Engineer: This site mixes greasy side chains with charged ones, across a helix face, a strand edge and neighboring loops. How does a nanobody cover the grease without stranding the charges? The target is general transcription and DNA repair factor IIH subunit TFB5, from Heterotrichida.

Target sequence: MVKKSEGIFICCDEPIKQYLRYLDQNHKFIIRDLGEGQLFIRQDAIKSVKEWVEEYLDQQTFRKPESANNFTN

Starting nanobody, numbered sequentially: QVQLVESGGGSVQAGGSLRLSCAASGNTSSIKSVGWFRQAPGKEREGVAALNIGRGRTYYADSVKGRFTVSLDNAKNTVYLQMNSLKPEDTALYYCAADVSSAYLIIFSDSEDSYWGQGTQVTVSA

Here is the predicted structure of the unmutated complex.
Amino acid sequence: MVKKSEGIFICCDEPIKQYLRYLDQNHKFIIRDLGEGQLFIRQDAIKSVKEWVEEYLDQQTFRKPESANNFTN
Amino acid sequence: QVQLVESGGGSVQAGGSLRLSCAASGNTSSIKSVGWFRQAPGKEREGVAALNIGRGRTYYADSVKGRFTVSLDNAKNTVYLQMNSLKPEDTALYYCAADVSSAYLIIFSDSEDSYWGQGTQVTVSA
């Protein structure tokens, strides 16, 4: 029998984790801090977290074109 | 569209080892993260190990650190989970997962951005 999960495990680089901890102050989506770039977050926050991280990085710099220009694909 | 097929599960006594394989096919160049999850009867599905392909970073649950190793064979598009010093608590259905949505987060969900295998059973006897 499968119990429903209250959250989802995510991993990220430490600067991104620090940004997410900052956002958590108001949005309250982190259930547990698991250390070393790991967080357990509410399932209903998944879409927001993806969007927040992408917006944060886009604001840091002009959105770079695919640099390498066909470097692997 | 990515397809994942796990193999390598089985029964073993405590202290033993198993290596799980997860063969990926389809649009494998779009995969940004891969990982292993497990679900024991009566428990929540939990993450076991994960790898961010582009950054080369690995993550392990505390319960398996030092005993399990995730690795990738790019030539075969296959992800492995080497499981050593197995314990009865490791008994579970093990799933492989892949995500194509984020280069910055290792995250696996039920959305169309994540793909899941059917699972392979691991049973560890005391």

Analyst: The structures and binding changes here are all computed, with nothing measured at the bench. Initially, the binder's CDR3 lies against the target's helix and strand, while CDR2 meets the loop around target Asp13. Every swap is in the binder, and each variant is built on and compared with the current lead.

Engineer: Should I prioritize Ser29 to Ala, Tyr104 to Ser and Leu105 to Gly?

Analyst: No, predicted binding falls. In CDR3, Tyr104 covers target Val53 and Leu57, and Leu105 sits against target Cys12, Val49, Lys50 and Val53. Shrinking both probably uncovers that hydrophobic patch, though the variant has no reliable pose to inspect. Ser29, in CDR1, has no steady contact to lose.

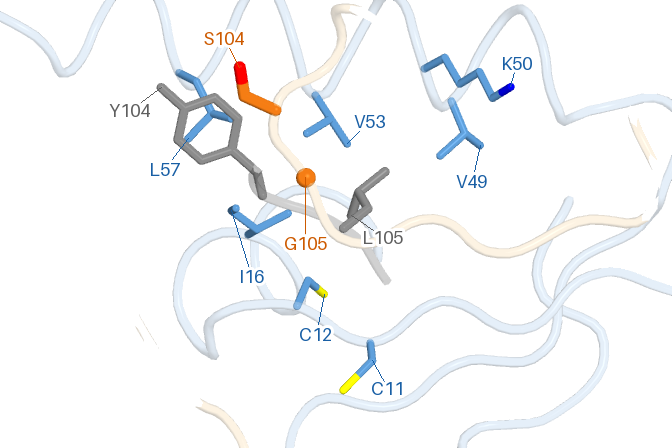
Tyr104 to Ser and Leu105 to Gly near target Val53 and Leu57, with old side chains gray, new ones orange and target residues blue. Here and below, any dashes link polar atoms that lie close in one sampled model; the text follows the consensus of the predictions, so the two can differ.

Engineer: What do Arg57 to His, Ser101 to Tyr and Leu105 to Glu do to binding?

Analyst: They are predicted to lower it, leaving the placement uncertain. Arg57 in CDR2 forms a salt bridge with target Asp13, Ser101 in CDR3 hydrogen-bonds to target Lys50, and glutamate puts a charge in Leu105's greasy spot. Any could be responsible.

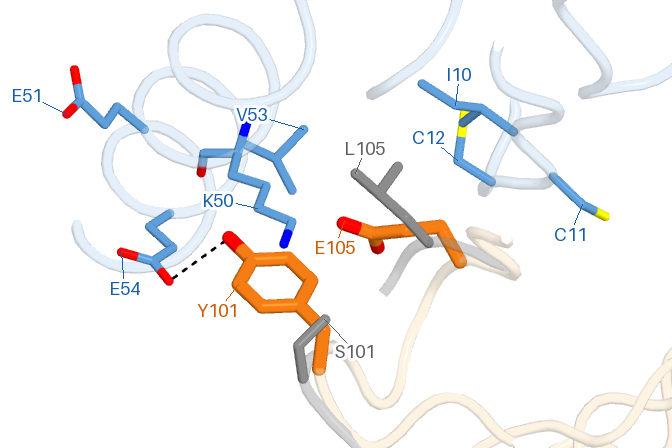
Leu105 to Glu and Ser101 to Tyr near target Cys12, Lys50 and Val53.

Engineer: Do Ser101 to Gly and Ile106 to Tyr weaken or strengthen binding?

Analyst: They weaken it in the prediction, and no clear pose emerges. Glycine lacks the hydroxyl that meets target Lys50. Ile106 pairs backbone to backbone with target Cys11 and rests against it, so a bulky ring might disturb that strand pairing.

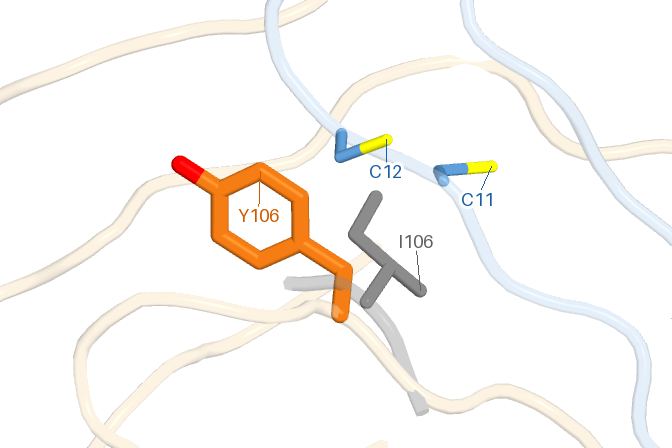
Ile106 to Tyr beside target Cys11 and Cys12.

Engineer: How does Tyr59 to Val with Phe108 to Val affect the association?

Analyst: The modelled association weakens, with no settled arrangement. Tyr59 in CDR2 leans on target Cys11 and hydrogen-bonds to the backbone of target Cys12, which valine's short side chain cannot do. Phe108 in CDR3 only grazes target Ile8.

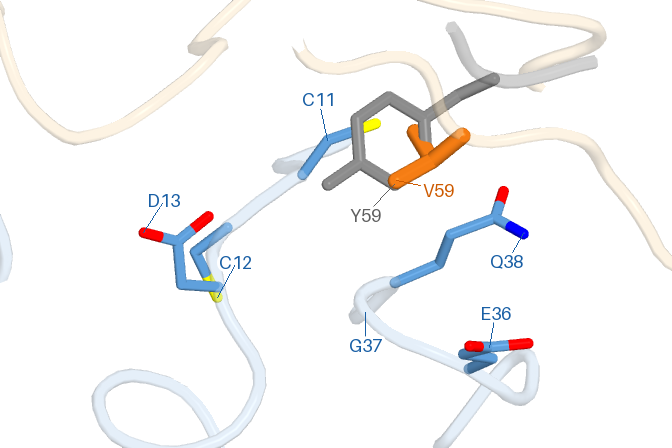
Tyr59 to Val near target Cys11, Cys12, Gly37 and Gln38.

Engineer: I'm thinking about Arg55 to Val and Asp113 to Asn. Worth it?

Analyst: Probably not; binding is predicted to fall, and the pose becomes doubtful. Arg55 in CDR2 pairs with target Asp13, and Asp113 in CDR3 with target Lys50. Neutral replacements can form neither salt bridge.

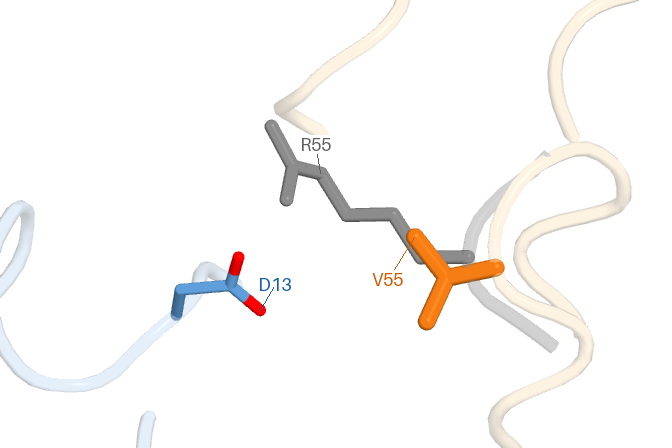
Arg55 to Val near target Asp13, with the variant laid onto the earlier design's pose.

Engineer: Does Lys32 to Tyr with Ile106 to Thr enhance affinity?

Analyst: Yes, predicted affinity is enhanced, making this the current lead. Position 32 in CDR1 has no steady contact either way, and threonine, branched like isoleucine, keeps both interactions with target Cys11. The pose shifts: binder Phe37 reaches target Phe9 and Leu105 reaches target Ile10, while Ser101 loses its hydrogen bond and Tyr104 and Ile107 lose some packing. Neither swap can take sole credit.

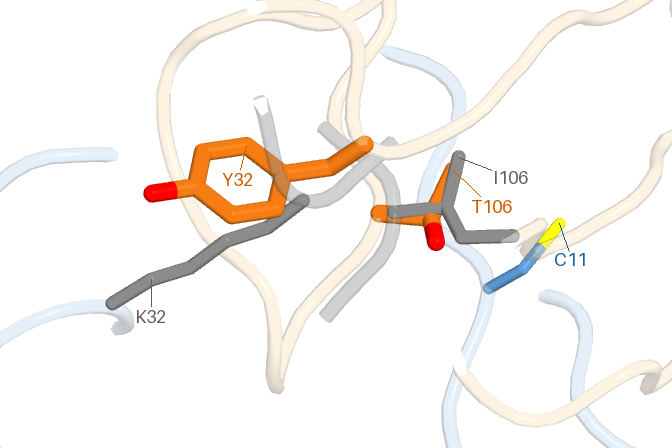
Ile106 to Thr and Lys32 to Tyr, with target Cys11.

Engineer: Should I prioritize Arg57 to Trp, Tyr59 to Arg and Leu105 to Ala?

Analyst: No, expected binding drops, and the docking is uncertain. Tryptophan cannot form the salt bridge to target Asp13. Tyr59's ring now lies across target Cys11, Cys12, Gly37 and Gln38, and alanine probably falls short of Leu105's partners, target Ile10, Cys12 and Val53.

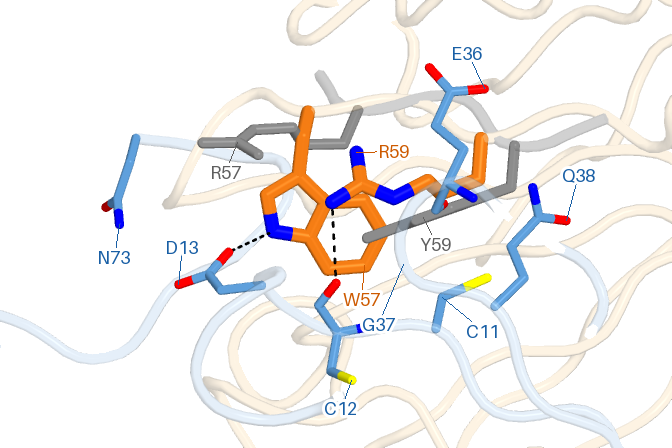
Tyr59 to Arg and Arg57 to Trp near target Cys11, Asp13 and Gln38.

Engineer: Does Arg55 to Tyr with Tyr59 to Arg raise, lower or preserve binding?

Analyst: It lowers predicted binding sharply, with no dependable pose. The charge facing target Asp13 from position 55 goes, and a flexible, charged chain replaces the ring on target Cys11. Moving the arginine apparently does not compensate.

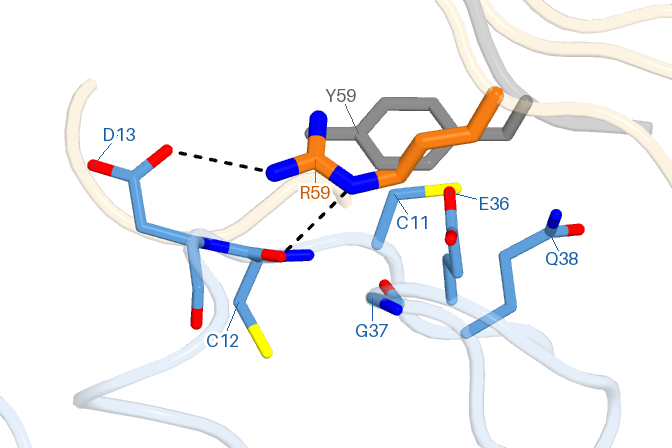
Tyr59 to Arg near target Cys11, Asp13 and Gln38.

Engineer: Do Ala103 to Pro and Leu105 to Ile weaken or strengthen binding?

Analyst: They strengthen it in the prediction, and both stay. Ile105 keeps target Cys12 and Val53, trading target Ile10 for Ile16. Ile107 regains target Ile10, and Ser101 its hydrogen bond to target Lys50. Position 103 makes no steady contact, though proline may stiffen CDR3.

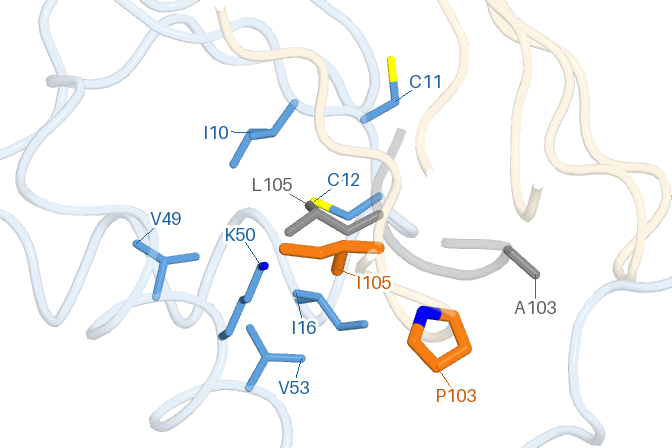
Leu105 to Ile and Ala103 to Pro near target Ile10, Cys12, Ile16 and Val53.

Engineer: What happens to the association with Ser33 to Gly, Asn52 to Ser and Ser102 to Phe?

Analyst: It is computed to strengthen, so all three carry forward. Ser102 has no steady partner, whereas Phe102 lies on target Lys50, Val53 and Glu54. Its ring plausibly helps by covering valine and the carbon stems of the charged residues. Positions 33 and 52, in CDR1 and CDR2, still lack steady contacts, and Thr106 stops packing against target Cys11.

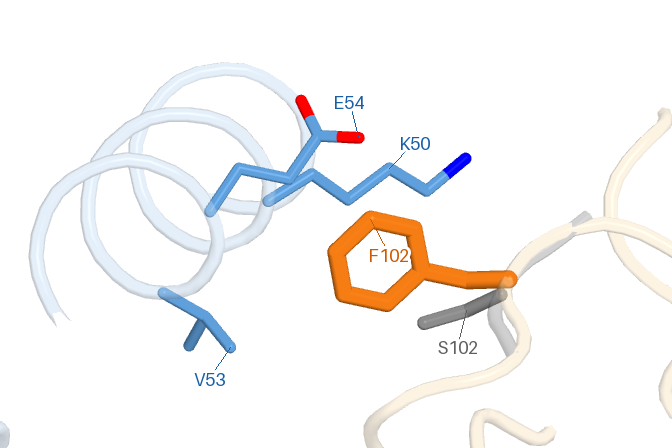
Ser102 to Phe beside target Lys50, Val53 and Glu54.

Engineer: Are Ser101 to Leu and Ser109 to Arg worth making?

Analyst: Probably not; predicted binding falls steeply, and no pose is trustworthy. Ser101 now just brushes target Lys50, and Ser109 in CDR3 rests on target Ile8. Larger side chains may crowd these spots, and arginine brings charge to a hydrophobic neighbor.

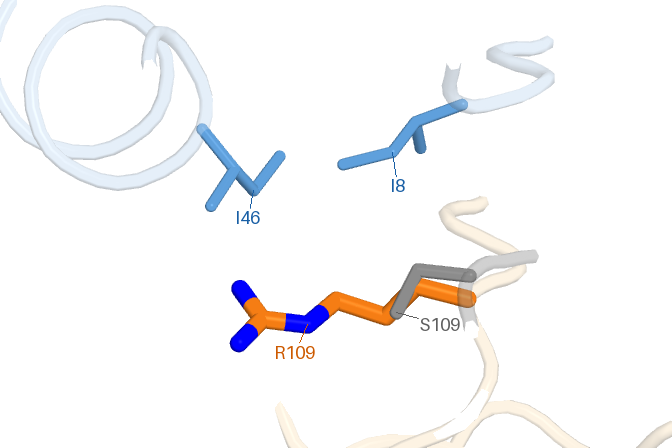
Ser109 to Arg near target Ile8 and Ile46.

Engineer: Does Arg57 to Ser with Ser114 to Thr improve affinity?

Analyst: Yes, modelled affinity improves, and this becomes the current lead. Ser57 only skims target Asp13, position 114 in CDR3 has no steady contact before or after, and Asp113 loses its bridge to target Lys50. The contacts don't explain the gain, but those two bridges appear dispensable here.

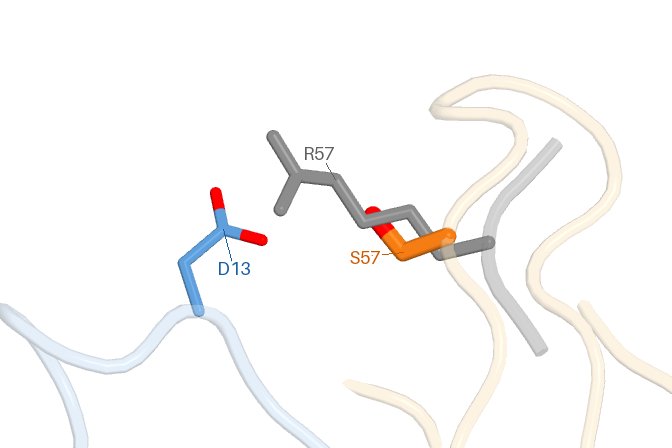
Arg57 to Ser beside target Asp13.

Engineer: Should I prioritize Phe102 to Ile and Asp110 to Asn?

Analyst: No, a large drop in binding is predicted. Ile102 still meets target Lys50, Val53 and Glu54, and CDR3 position 110 only grazes the target either way. Tyr104 loses target Glu54 and Ile105 loses target Ile16, while Asp113's bridge and Tyr59's hydrogen bond return. A flat ring may seat the loop better, but the lost charge could also matter.

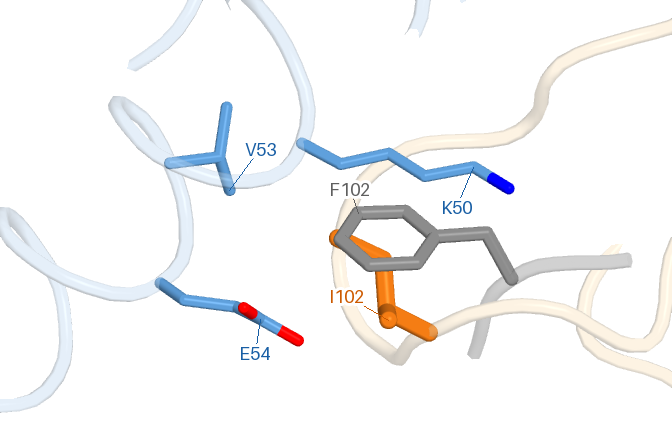
Phe102 to Ile beside target Lys50, Val53 and Glu54.

Engineer: What do Thr106 to Ile and Ser109 to Gly do to binding?

Analyst: They raise it in the prediction, and both are kept. Restored Ile106 retains the backbone bond and packs against target Cys11 again. Gly109 gives up serine's packing, only brushing target Ile8 and Gln43. The pose shifts and Asp110 forms a salt bridge with target Lys50, perhaps because glycine lets the loop turn.

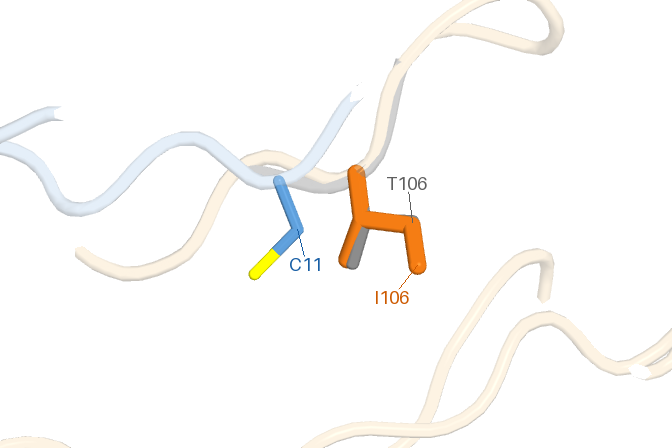
Thr106 to Ile beside target Cys11.

Engineer: Do Phe102 to Met, Gly109 to Pro and Asp110 to Tyr weaken or strengthen binding?

Analyst: They weaken predicted binding greatly, leaving the pose unresolved. The ring on the target helix goes, proline restricts the backbone near target Ile8, and tyrosine cannot form the salt bridge to target Lys50.

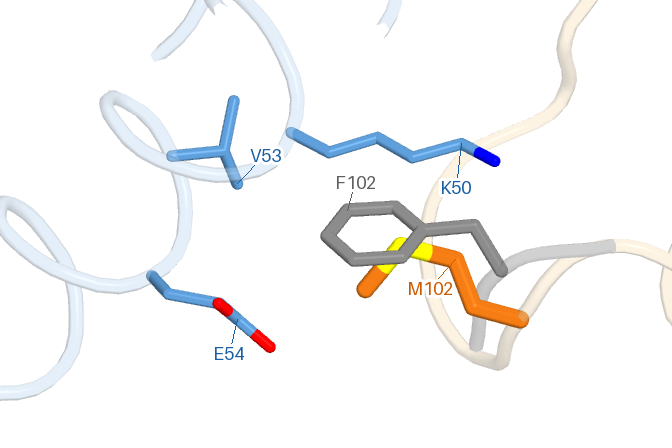
Phe102 to Met near target Lys50, Val53 and Glu54, with the variant laid onto the earlier design's pose.

Engineer: How does Phe102 to Asn with Gly109 to Ser affect the association?

Analyst: The computed association weakens. Small, polar Asn102 loses phenylalanine's hold on the target helix, while Ser109 rests on target Ile8 again. Tyr104 loses target Glu54, Ile105 loses target Ile16, and Asp113 replaces Asp110 at target Lys50. The lost packing is a likely contributor.

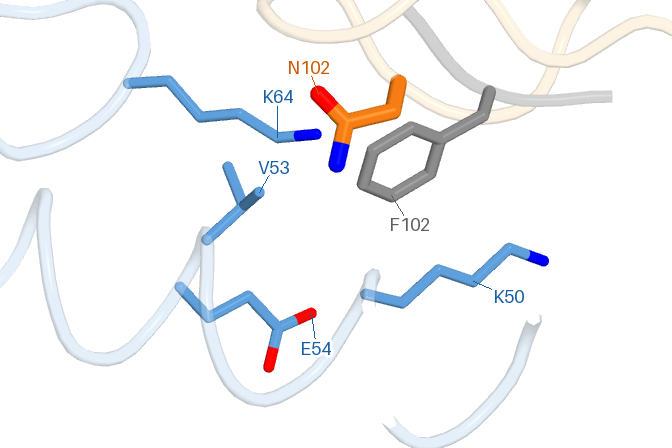
Phe102 to Asn near target Lys50, Val53 and Glu54.

Engineer: Which design comes out best overall?

Analyst: The lead reached with Thr106 to Ile and Ser109 to Gly, which has a confidently modelled interface and far better predicted binding than the start.

Final sequence: QVQLVESGGGSVQAGGSLRLSCAASGNTSSIYGVGWFRQAPGKEREGVAALSIGRGSTYYADSVKGRFTVSLDNAKNTVYLQMNSLKPEDTALYYCAADVSFPYIIIFGDSEDTYWGQGTQVTVSA

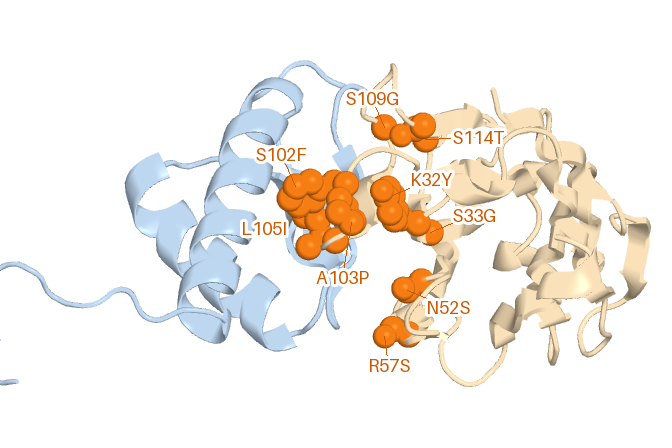
The final complex, with the target pale blue, the binder pale orange and side chains that differ from the start as orange spheres.

Engineer: So what does this target want?

Analyst: The predictions favor a hydrophobic CDR3: rings at 102 and 104 along the target helix, and branched side chains at 105 and 107 around target Ile10, Ile16, Ile46 and Val53. Binder Ile106 and Phe108 pair their backbones with target Cys11 and Phe9, with framework Phe37 alongside. Tyr59 covers target Cys11 through Cys12 and Gly37 through Gln38, and binder Tyr60's backbone bonds to that Gln38.

Around this core, binder Arg55, Lys65 and Asp110 meet target Asp13, Glu36 and Lys50, respectively, while position 57 needs no charge. Since the swaps all come in groups, the cautions are inferences: avoid shrinking or charging 105, removing the rings at 59 or 102, neutralizing 55 or 110, and adding bulk at 101 or 109.